# Mutating a minibinder against a site-specific integrase

The target is a site-specific integrase from Streptosporangiaceae, or possibly one domain of it.

Target sequence: MAARRGGASVPRGRCIALIPYYAGARISEVVRLDTDDVQLSARKGRLRLYGKCGKFREVDIHPQLRAELQLWLDEHPNWPNADGNRALFLAVELP

Starting binder: MIEEIMKEVVEAVMNGDREALKRAARKFKRVVRRIRRRGEPLSDDVMNLRLHLMIIMQEVGIPFHVQ

In silico complex, binder last:
């Protein structure tokens, strides 16, 4: 949506592309992420991924992905329907 | 190799390069056609990239269909 207007300046689309690539996440795991599954510190981060049968794993976040996640999390509260919604990627629809 | 296609998709998104993204999508469609001509089901990895690419293409506003 926003990527159509601004191209690569939109961190949301970049995070959707980068998480599977750097974290080895399946896209179904990405769409289930909540904001509290992302834990960022000054230079590091951890990502919690939920797989099949209630199993989860935590992975260290690549520095490039960390930077994009920080940018997206800074913008997340300003997106439509962000209040009270824990989903990391608001309004992502699976086809 | 779908790993190379995934790298191309990611690079295209990071660069805002819609034409590179379309080229990667066409490469992916050719891979799917080849698998189907052999009468084989799509592997989990191919299915995952298909869905990933569908969501990315929707995000950037480019029509994308893979049978």
């Amino acid at each position: 949506m926003a990527a159509r207007r601004g191209g690569a300046s939109v961190p949301r689309g970049r995070c959707i592309a980068l998480i599977p690539y750097y974290a080895g996440a399946r896209i179904s795991e990405v769409v289930r992420l909540d904001t509290d599954d992302v834990q960022l510190s000054a230079r590091k981060g951890r990502l919690r991924l939920y797989g099949k049968c209630g199993k989860f794993r935590e992975v260290d976040i690549h520095p490039q992905l960390r930077a994009e996640l920080q940018l997206w999390l800074d913008e997340h509260p300003n997106w439509p329907n962000a209040d009270g919604n824990r989903a990391l990627f608001l309004a992502v629809e699976l086809p | 190799m779908i790993e190379e296609i995934m790298k191309e998709v990611v690079e295209a998104v990071m660069n805002g390069d819609r034409e590179a993204l379309k080229r990667a999508a066409r490469k992916f469609k050719r891979v799917v056609r080849r698998i189907r001509r052999r009468g084989e089901p799509l592997s989990d990895d191919v299915m995952n990239l298909r869905l990933h690419l569908m969501i990315i293409m929707q995000e950037v506003g480019i029509p994308f269909h893979v049978q």

Every structure and binding outcome here is a prediction from a modelled interface, not a measurement.

## Trial 1: Q58→L/E59→Y

Would Q58→L/E59→Y hurt how the starting binder sticks to the target?

Result: Yes, it is predicted to hurt badly. On binder helix 3, E59 lies against target R12 and G13 and forms a salt bridge with R12. Tyrosine hydrogen-bonds to R12 and reaches target I16, while position 58 loses a faint contact with target E93. The ring may be too bulky here, though either mutation could be responsible. The starting binder remains the parent sequence.

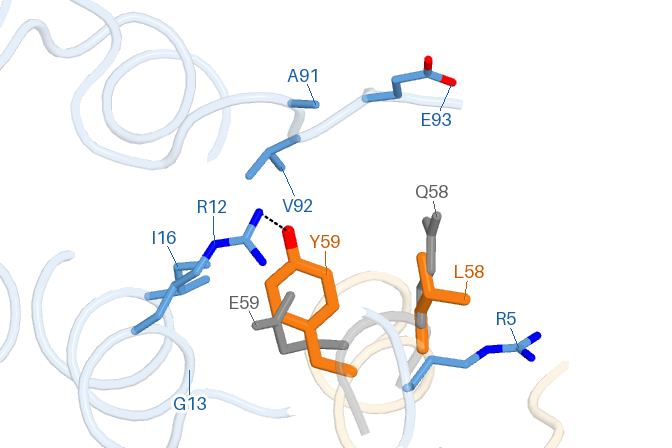
E59→Y and Q58→L near target R12, I16 and E93, with old side chains gray, new ones orange and target residues blue. Dashes in these pictures mark polar contacts in a single prediction; some don't hold up in repeat predictions, and the text doesn't count them.

## Trial 2: V10→M/L51→V/Q58→M/V60→L

Imagine the parent sequence with V10→M/L51→V/Q58→M/V60→L. How would its affinity compare?

Result: Predicted affinity is much lower, and no reliable complex emerges. In the parent, V10 on helix 1 rests on target Y21, and L51 on helix 3 meets target I27, L94 and P95. Lengthening one side chain and shortening the other may spoil both hydrophobic fits.

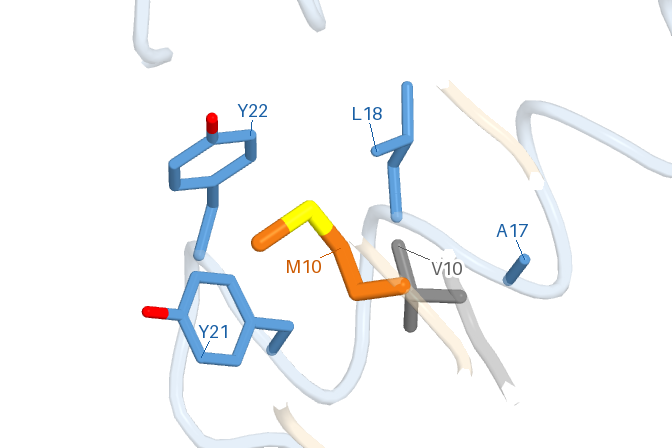
V10→M beside target A17, L18 and Y21.

## Trial 3: K7→Y/N48→Q/H52→Y

How would you characterise binding after K7→Y/N48→Q/H52→Y?

Result: Predicted binding improves, and this becomes the parent sequence. Like the histidine, Y52 on helix 3 sits among target A17, P20 and I27, but its hydrogen bond moves from the backbone of target I16 to that of A17. The larger ring may fill this nonpolar patch better, though its effect is not isolated.

Y7 keeps the contact with target Y21, and Q48 keeps those with target R26 and I27. Elsewhere, binder I56 gains target I16, while binder D44 loses a backbone hydrogen bond to R26.

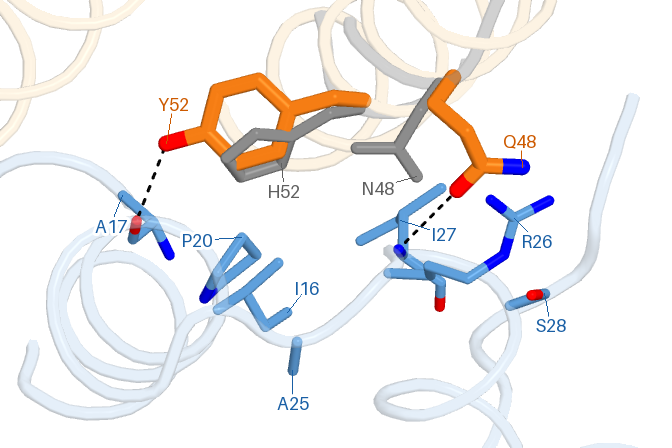
H52→Y and N48→Q with target A17, P20, R26 and I27.

## Trial 4: M14→E/Y52→V/I56→Y/E59→S

A colleague asks: does M14→E/Y52→V/I56→Y/E59→S bind more poorly or more strongly than the parent sequence?

Result: It is predicted to bind far more poorly, with no dependable placement on the target. Glutamate puts a charge where binder M14 touches target R14 and L18, and valine removes the ring and hydrogen bond of Y52. Both plausibly cost packing, but the four effects cannot be separated.

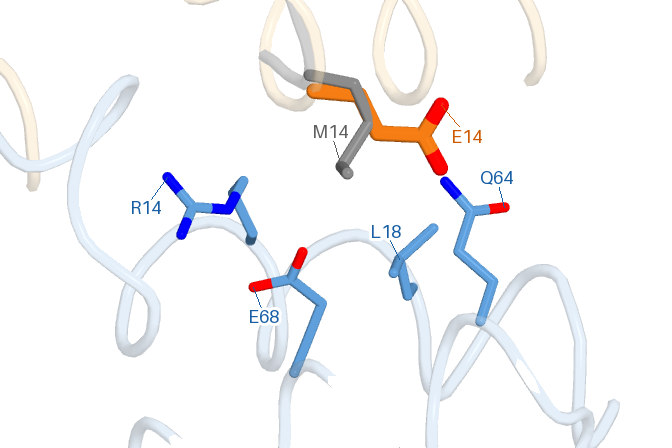
M14→E laid onto the parent's pose, near target R14, L18 and E68.

## Trial 5: R18→K/Y52→R/Q58→E/E59→A

Does R18→K/Y52→R/Q58→E/E59→A bind more tightly than the parent sequence?

Result: No, much less tightly in the prediction, and its position is uncertain. Binder R18 and Q58 have no lasting contacts in this parent. The likelier causes are arginine bringing charge to target A17, P20 and I27, and alanine leaving target R12 without its polar partner.

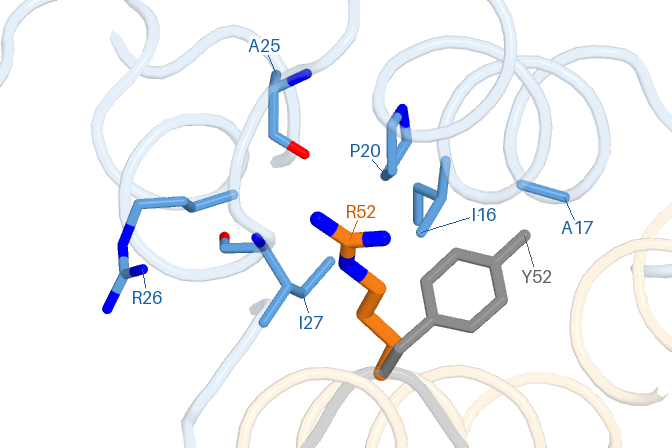
Y52→R laid onto the parent's pose, among target A17, P20 and I27.

## Trial 6: Q48→N/I55→L

What happens to binding with Q48→N/I55→L?

Result: It is predicted to go up, and both mutations are carried forward. N48 retains the contacts with target R26 and I27, and L55 meets target I16, I27 and V92 just as isoleucine does. The visible gains are nearby: binder D44 recovers its backbone hydrogen bond to target R26, and binder D45 forms a salt bridge with it. Small changes in shape may let helix 3 settle better.

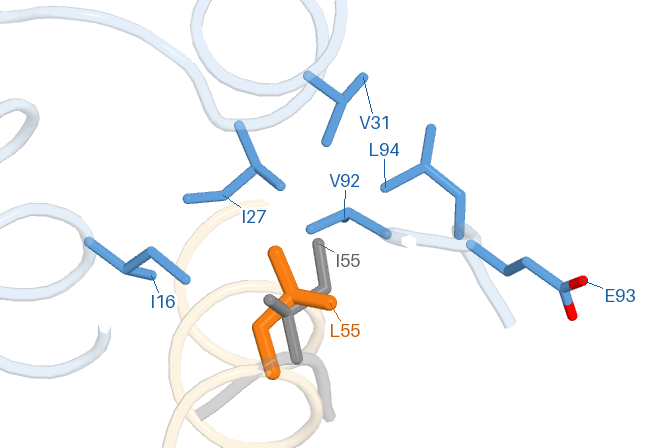
I55→L beside target I16, I27 and V92.

## Trial 7: M6→R/N48→Q/M57→F/E59→N

Would M6→R/N48→Q/M57→F/E59→N hurt the binder's grip?

Result: No, it is predicted to help, and this becomes the parent sequence. N59 trades the salt bridge for hydrogen bonds to target R12 and the backbone of target S9. Q48 keeps target R26 and I27 and adds hydrogen bonds to target S28. The backbone of binder M14 also gains a hydrogen bond to target R14.

These bonds may outweigh the losses, though no single mutation can take the credit. R6 gives up target P20 and Y21, binder M54 leaves target P95, and the two R26 bonds gained in trial 6 disappear. Position 57 has no stable contact before or after.

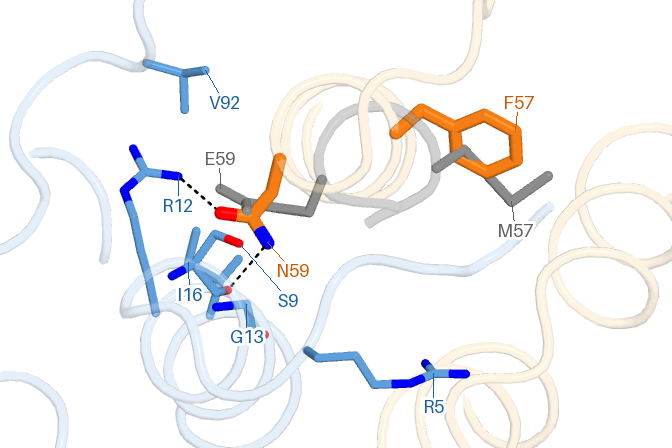
E59→N and M57→F with target S9, R12 and G13.

## Trial 8: Y7→F/D44→Y

Imagine changing only Y7→F/D44→Y in the parent sequence. How would affinity compare?

Result: Predicted affinity is roughly unchanged, so the parent stays. F7 only grazes target Y21, where tyrosine sits against it. Y44 replaces the parent's salt bridge to target R26 with packing on the same arginine. Aromatic rings often lie well against arginine, which may offset the lost charge pair.

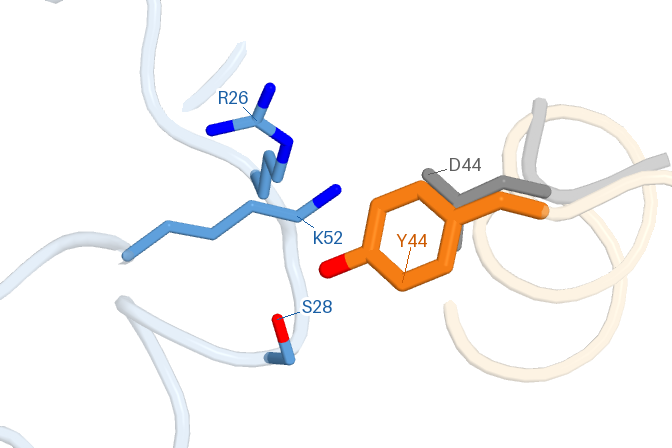
D44→Y near target R26 and S28.

## Trial 9: M14→L/N59→E

How would you describe the binding outcome of M14→L/N59→E?

Result: Predicted binding is severely impaired, and the binder shifts on the target. L14 keeps target L18 but loses both packing and the backbone hydrogen bond with target R14. E59 restores the salt bridge to target R12 and bonds to the backbone of target G7, but gives up S9. The new contacts apparently fail to make up for the old arrangement.

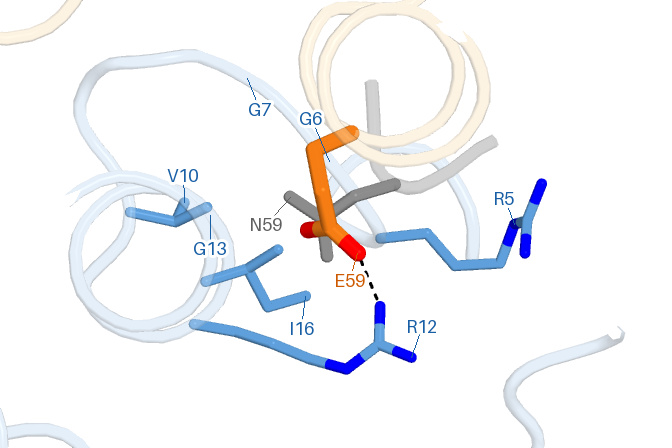
N59→E near target G7, R12, G13 and I16.

## Trial 10: G16→Y/D44→W/L55→I

If a colleague asks whether G16→Y/D44→W/L55→I weakens or strengthens binding, what should you say?

Result: Binding is predicted to be much weaker. Y16, in a binder loop, gains contacts with target V10 and R14, and I55 touches target I16 as well as I27. W44, however, loses the salt bridge and only brushes target R26 and S28. Since trial 8 tolerates losing that bridge, the contacts do not fully explain the drop.

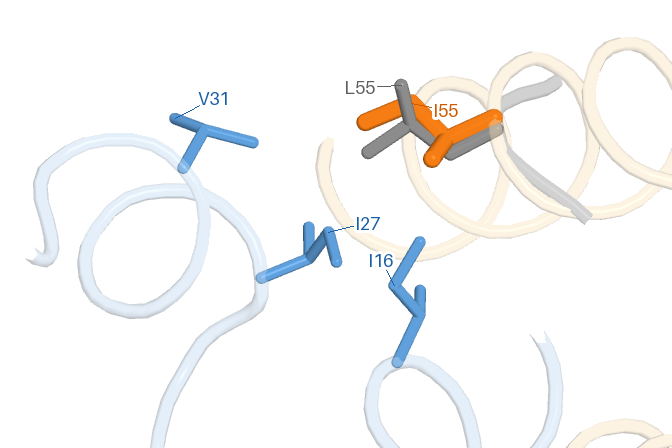
L55→I beside target I16, I27 and V31.

## Trial 11: D44→N/V60→A

Does D44→N/V60→A bind more tightly than the parent sequence?

Result: No, it is predicted to bind less tightly. Neutral N44 keeps only a slight contact with target R26. A60 rests on target A8, whereas valine skims target R4. Binder V13 gains a backbone hydrogen bond to target S9, while binder N59 loses its own bond to that residue. Looser anchoring at 44 and 59 may explain the decline.

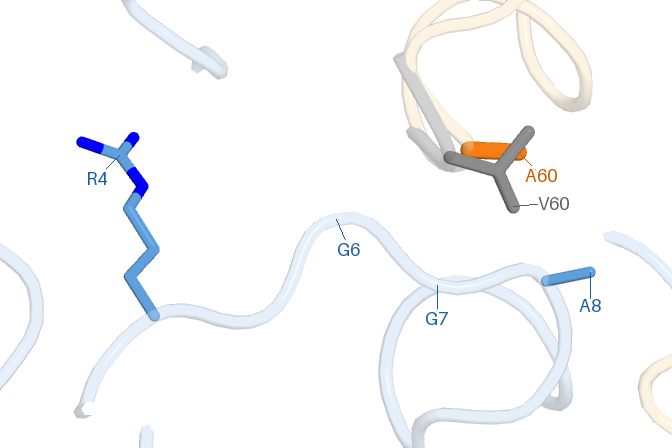
V60→A near target R4 and A8.

## Trial 12: V13→I/L51→F/N59→L

What happens to binding with V13→I/L51→F/N59→L?

Result: It is predicted to fall sharply, leaving no trustworthy bound structure. Leucine's side chain cannot make the hydrogen bonds of N59. Larger residues may also crowd the spots where binder V13 meets target R14 and A17 and binder L51 meets target I27.

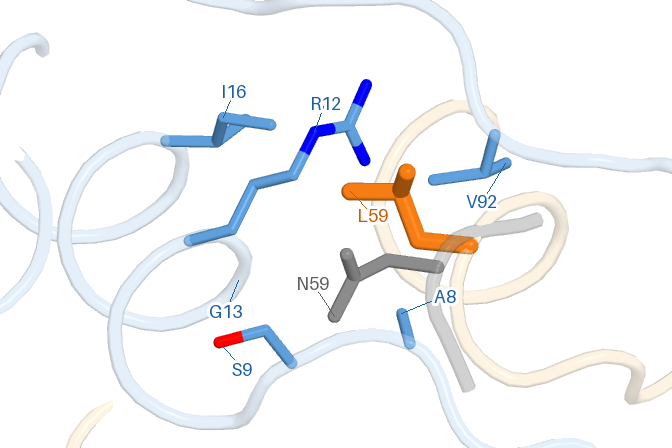
N59→L beside target S9 and R12.

## Trial 13: R18→N/I56→Y/Q58→M/N59→D

Would R18→N/I56→Y/Q58→M/N59→D hurt binding?

Result: Yes, the predicted loss is large, and the binding mode is unresolved. In this parent, R18 on helix 2 touches target M1, I56 covers target I16 and A17, and Q58 meets target V92 and L94. Tyrosine may overfill position 56, and aspartate at 59 lacks asparagine's side-chain hydrogen-bond donor.

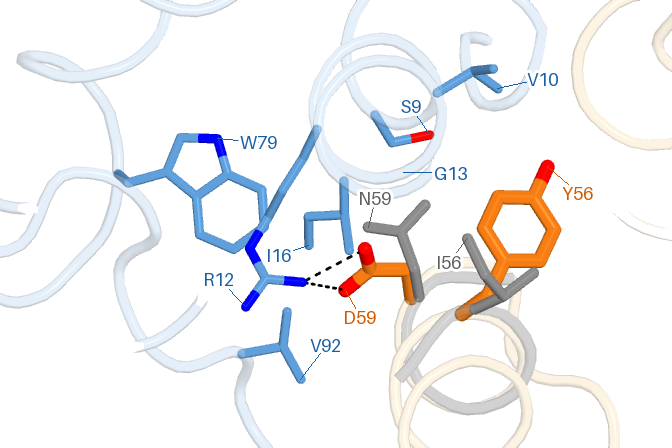
N59→D and I56→Y with target S9, R12 and I16.

## Trial 14: M14→N/N59→D/V60→A

Picture the parent sequence carrying M14→N/N59→D/V60→A. How would its affinity compare?

Result: Computed affinity is far lower, with no convincing complex. Short, polar N14 probably cannot replace methionine against target R14 and L18. D59 could in principle pair with target R12, but opposite charges do not guarantee suitable geometry.

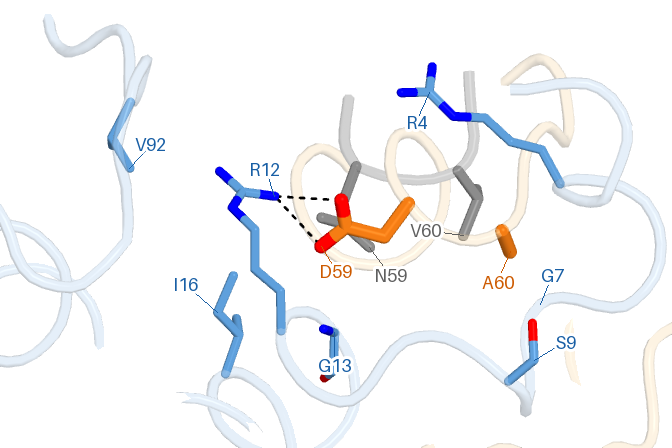
N59→D and V60→A near target R4, S9 and R12.

## Trial 15: V13→Y/R18→W/Q48→W/N59→Q

How would you characterise binding after V13→Y/R18→W/Q48→W/N59→Q?

Result: Predicted binding is greatly impaired, and the binder cannot be placed reliably. Three large rings arrive at contact positions, and W48 removes the amide that bonds to target I27 and S28. Q59 keeps an amide, but its extra length may misalign it with target S9 and R12.

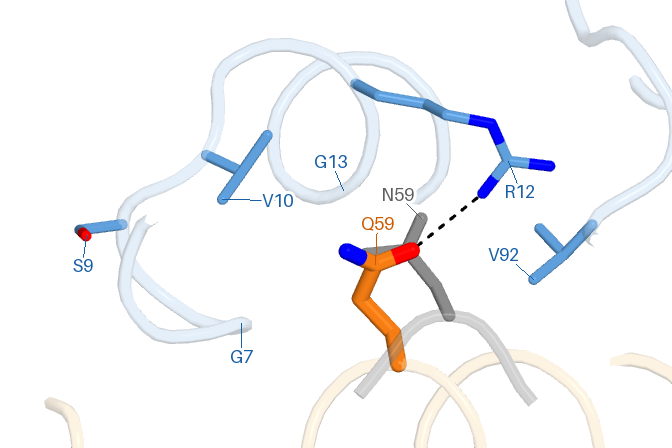
N59→Q beside target S9, R12 and G13.

## Trial 16: M14→D/R18→K/V60→I

A colleague wonders how M14→D/R18→K/V60→I compares with the parent sequence. Is it poorer, stronger or similar?

Result: Modelled binding is far poorer, with no clear docking position. The mutations at 18 and 60 are conservative, so suspicion falls on D14. It probably loses the packing against target L18 and may be repelled by nearby target E68.

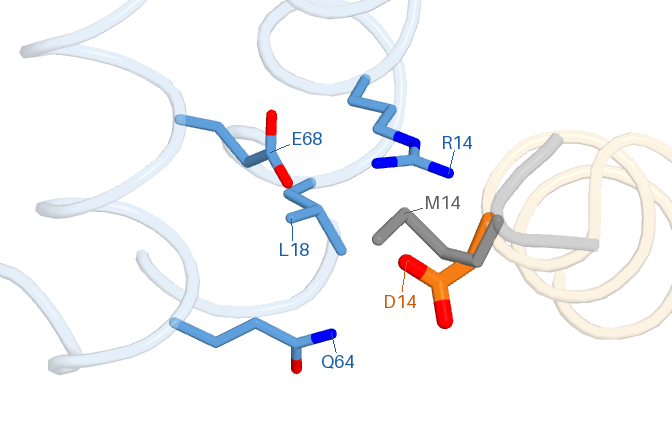
M14→D laid onto the parent's pose, near target R14, L18 and E68.

## Trial 17: L51→I/I56→Y/N59→R/V60→S

Does L51→I/I56→Y/N59→R/V60→S bind more tightly than the parent sequence?

Result: No, it is expected to bind much less tightly, and the complex is uncertain. R59 would put a positive charge beside target R12, while Y56 may crowd target I16 and A17. Neither effect is tested alone.

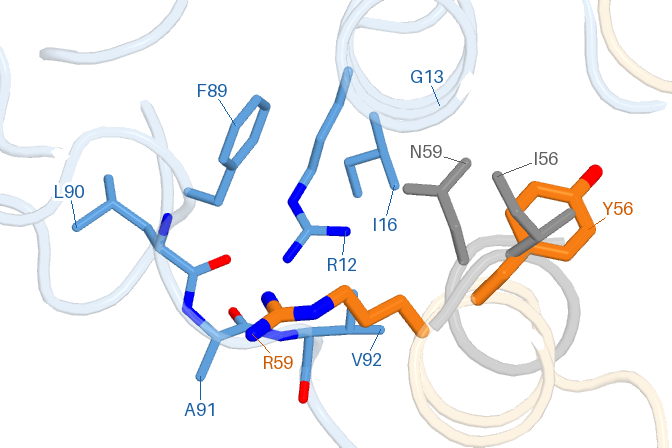
N59→R and I56→Y laid onto the parent's pose, near target R12, G13 and I16.

## What this target wants from a binder

The best design comes from trial 7 and is predicted to bind far better than the start. In all, it carries M6→R/K7→Y/N48→Q/H52→Y/I55→L/M57→F/E59→N.

Final sequence: MIEEIRYEVVEAVMNGDREALKRAARKFKRVVRRIRRRGEPLSDDVMQLRLYLMLIFQNVGIPFHVQ

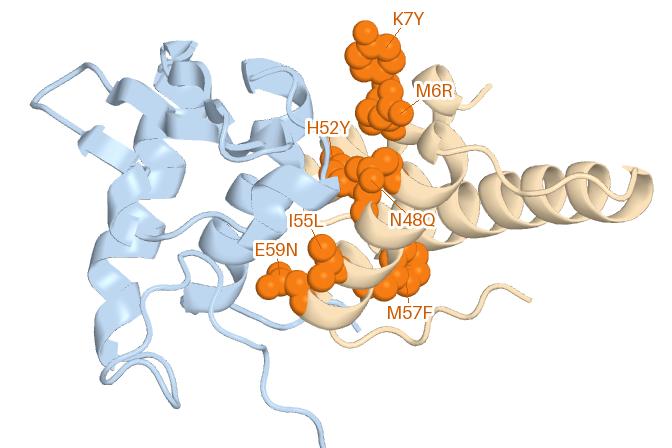
The final complex, with the target pale blue, the binder pale orange and side chains that differ from the start as orange spheres.

The predictions favor a nonpolar face built from two binder helices. On helix 3, L51, L55 and I56 cover target I16, A17 and I27, and Y52 combines ring packing with a hydrogen bond to the target backbone. On helix 1, Y7 and V10 meet target Y21, while compact V13 and flexible M14 cover target R14, A17 and L18.

At the edges, they favor neutral amides: Q48 for target I27 and S28, and N59 for target S9 and R12. Binder Q58 rests on target V92 and L94. Binder D44 pairs with target R26, though tyrosine appears tolerated there.

They disfavor short polar or acidic residues at binder position 14, valine or arginine at 52, and aromatic rings at 13, 51 or 56. Every variant that replaces M14, L51, N59 or V60 also fares worse. Because each trial changes several residues, these preferences remain inferences from combinations.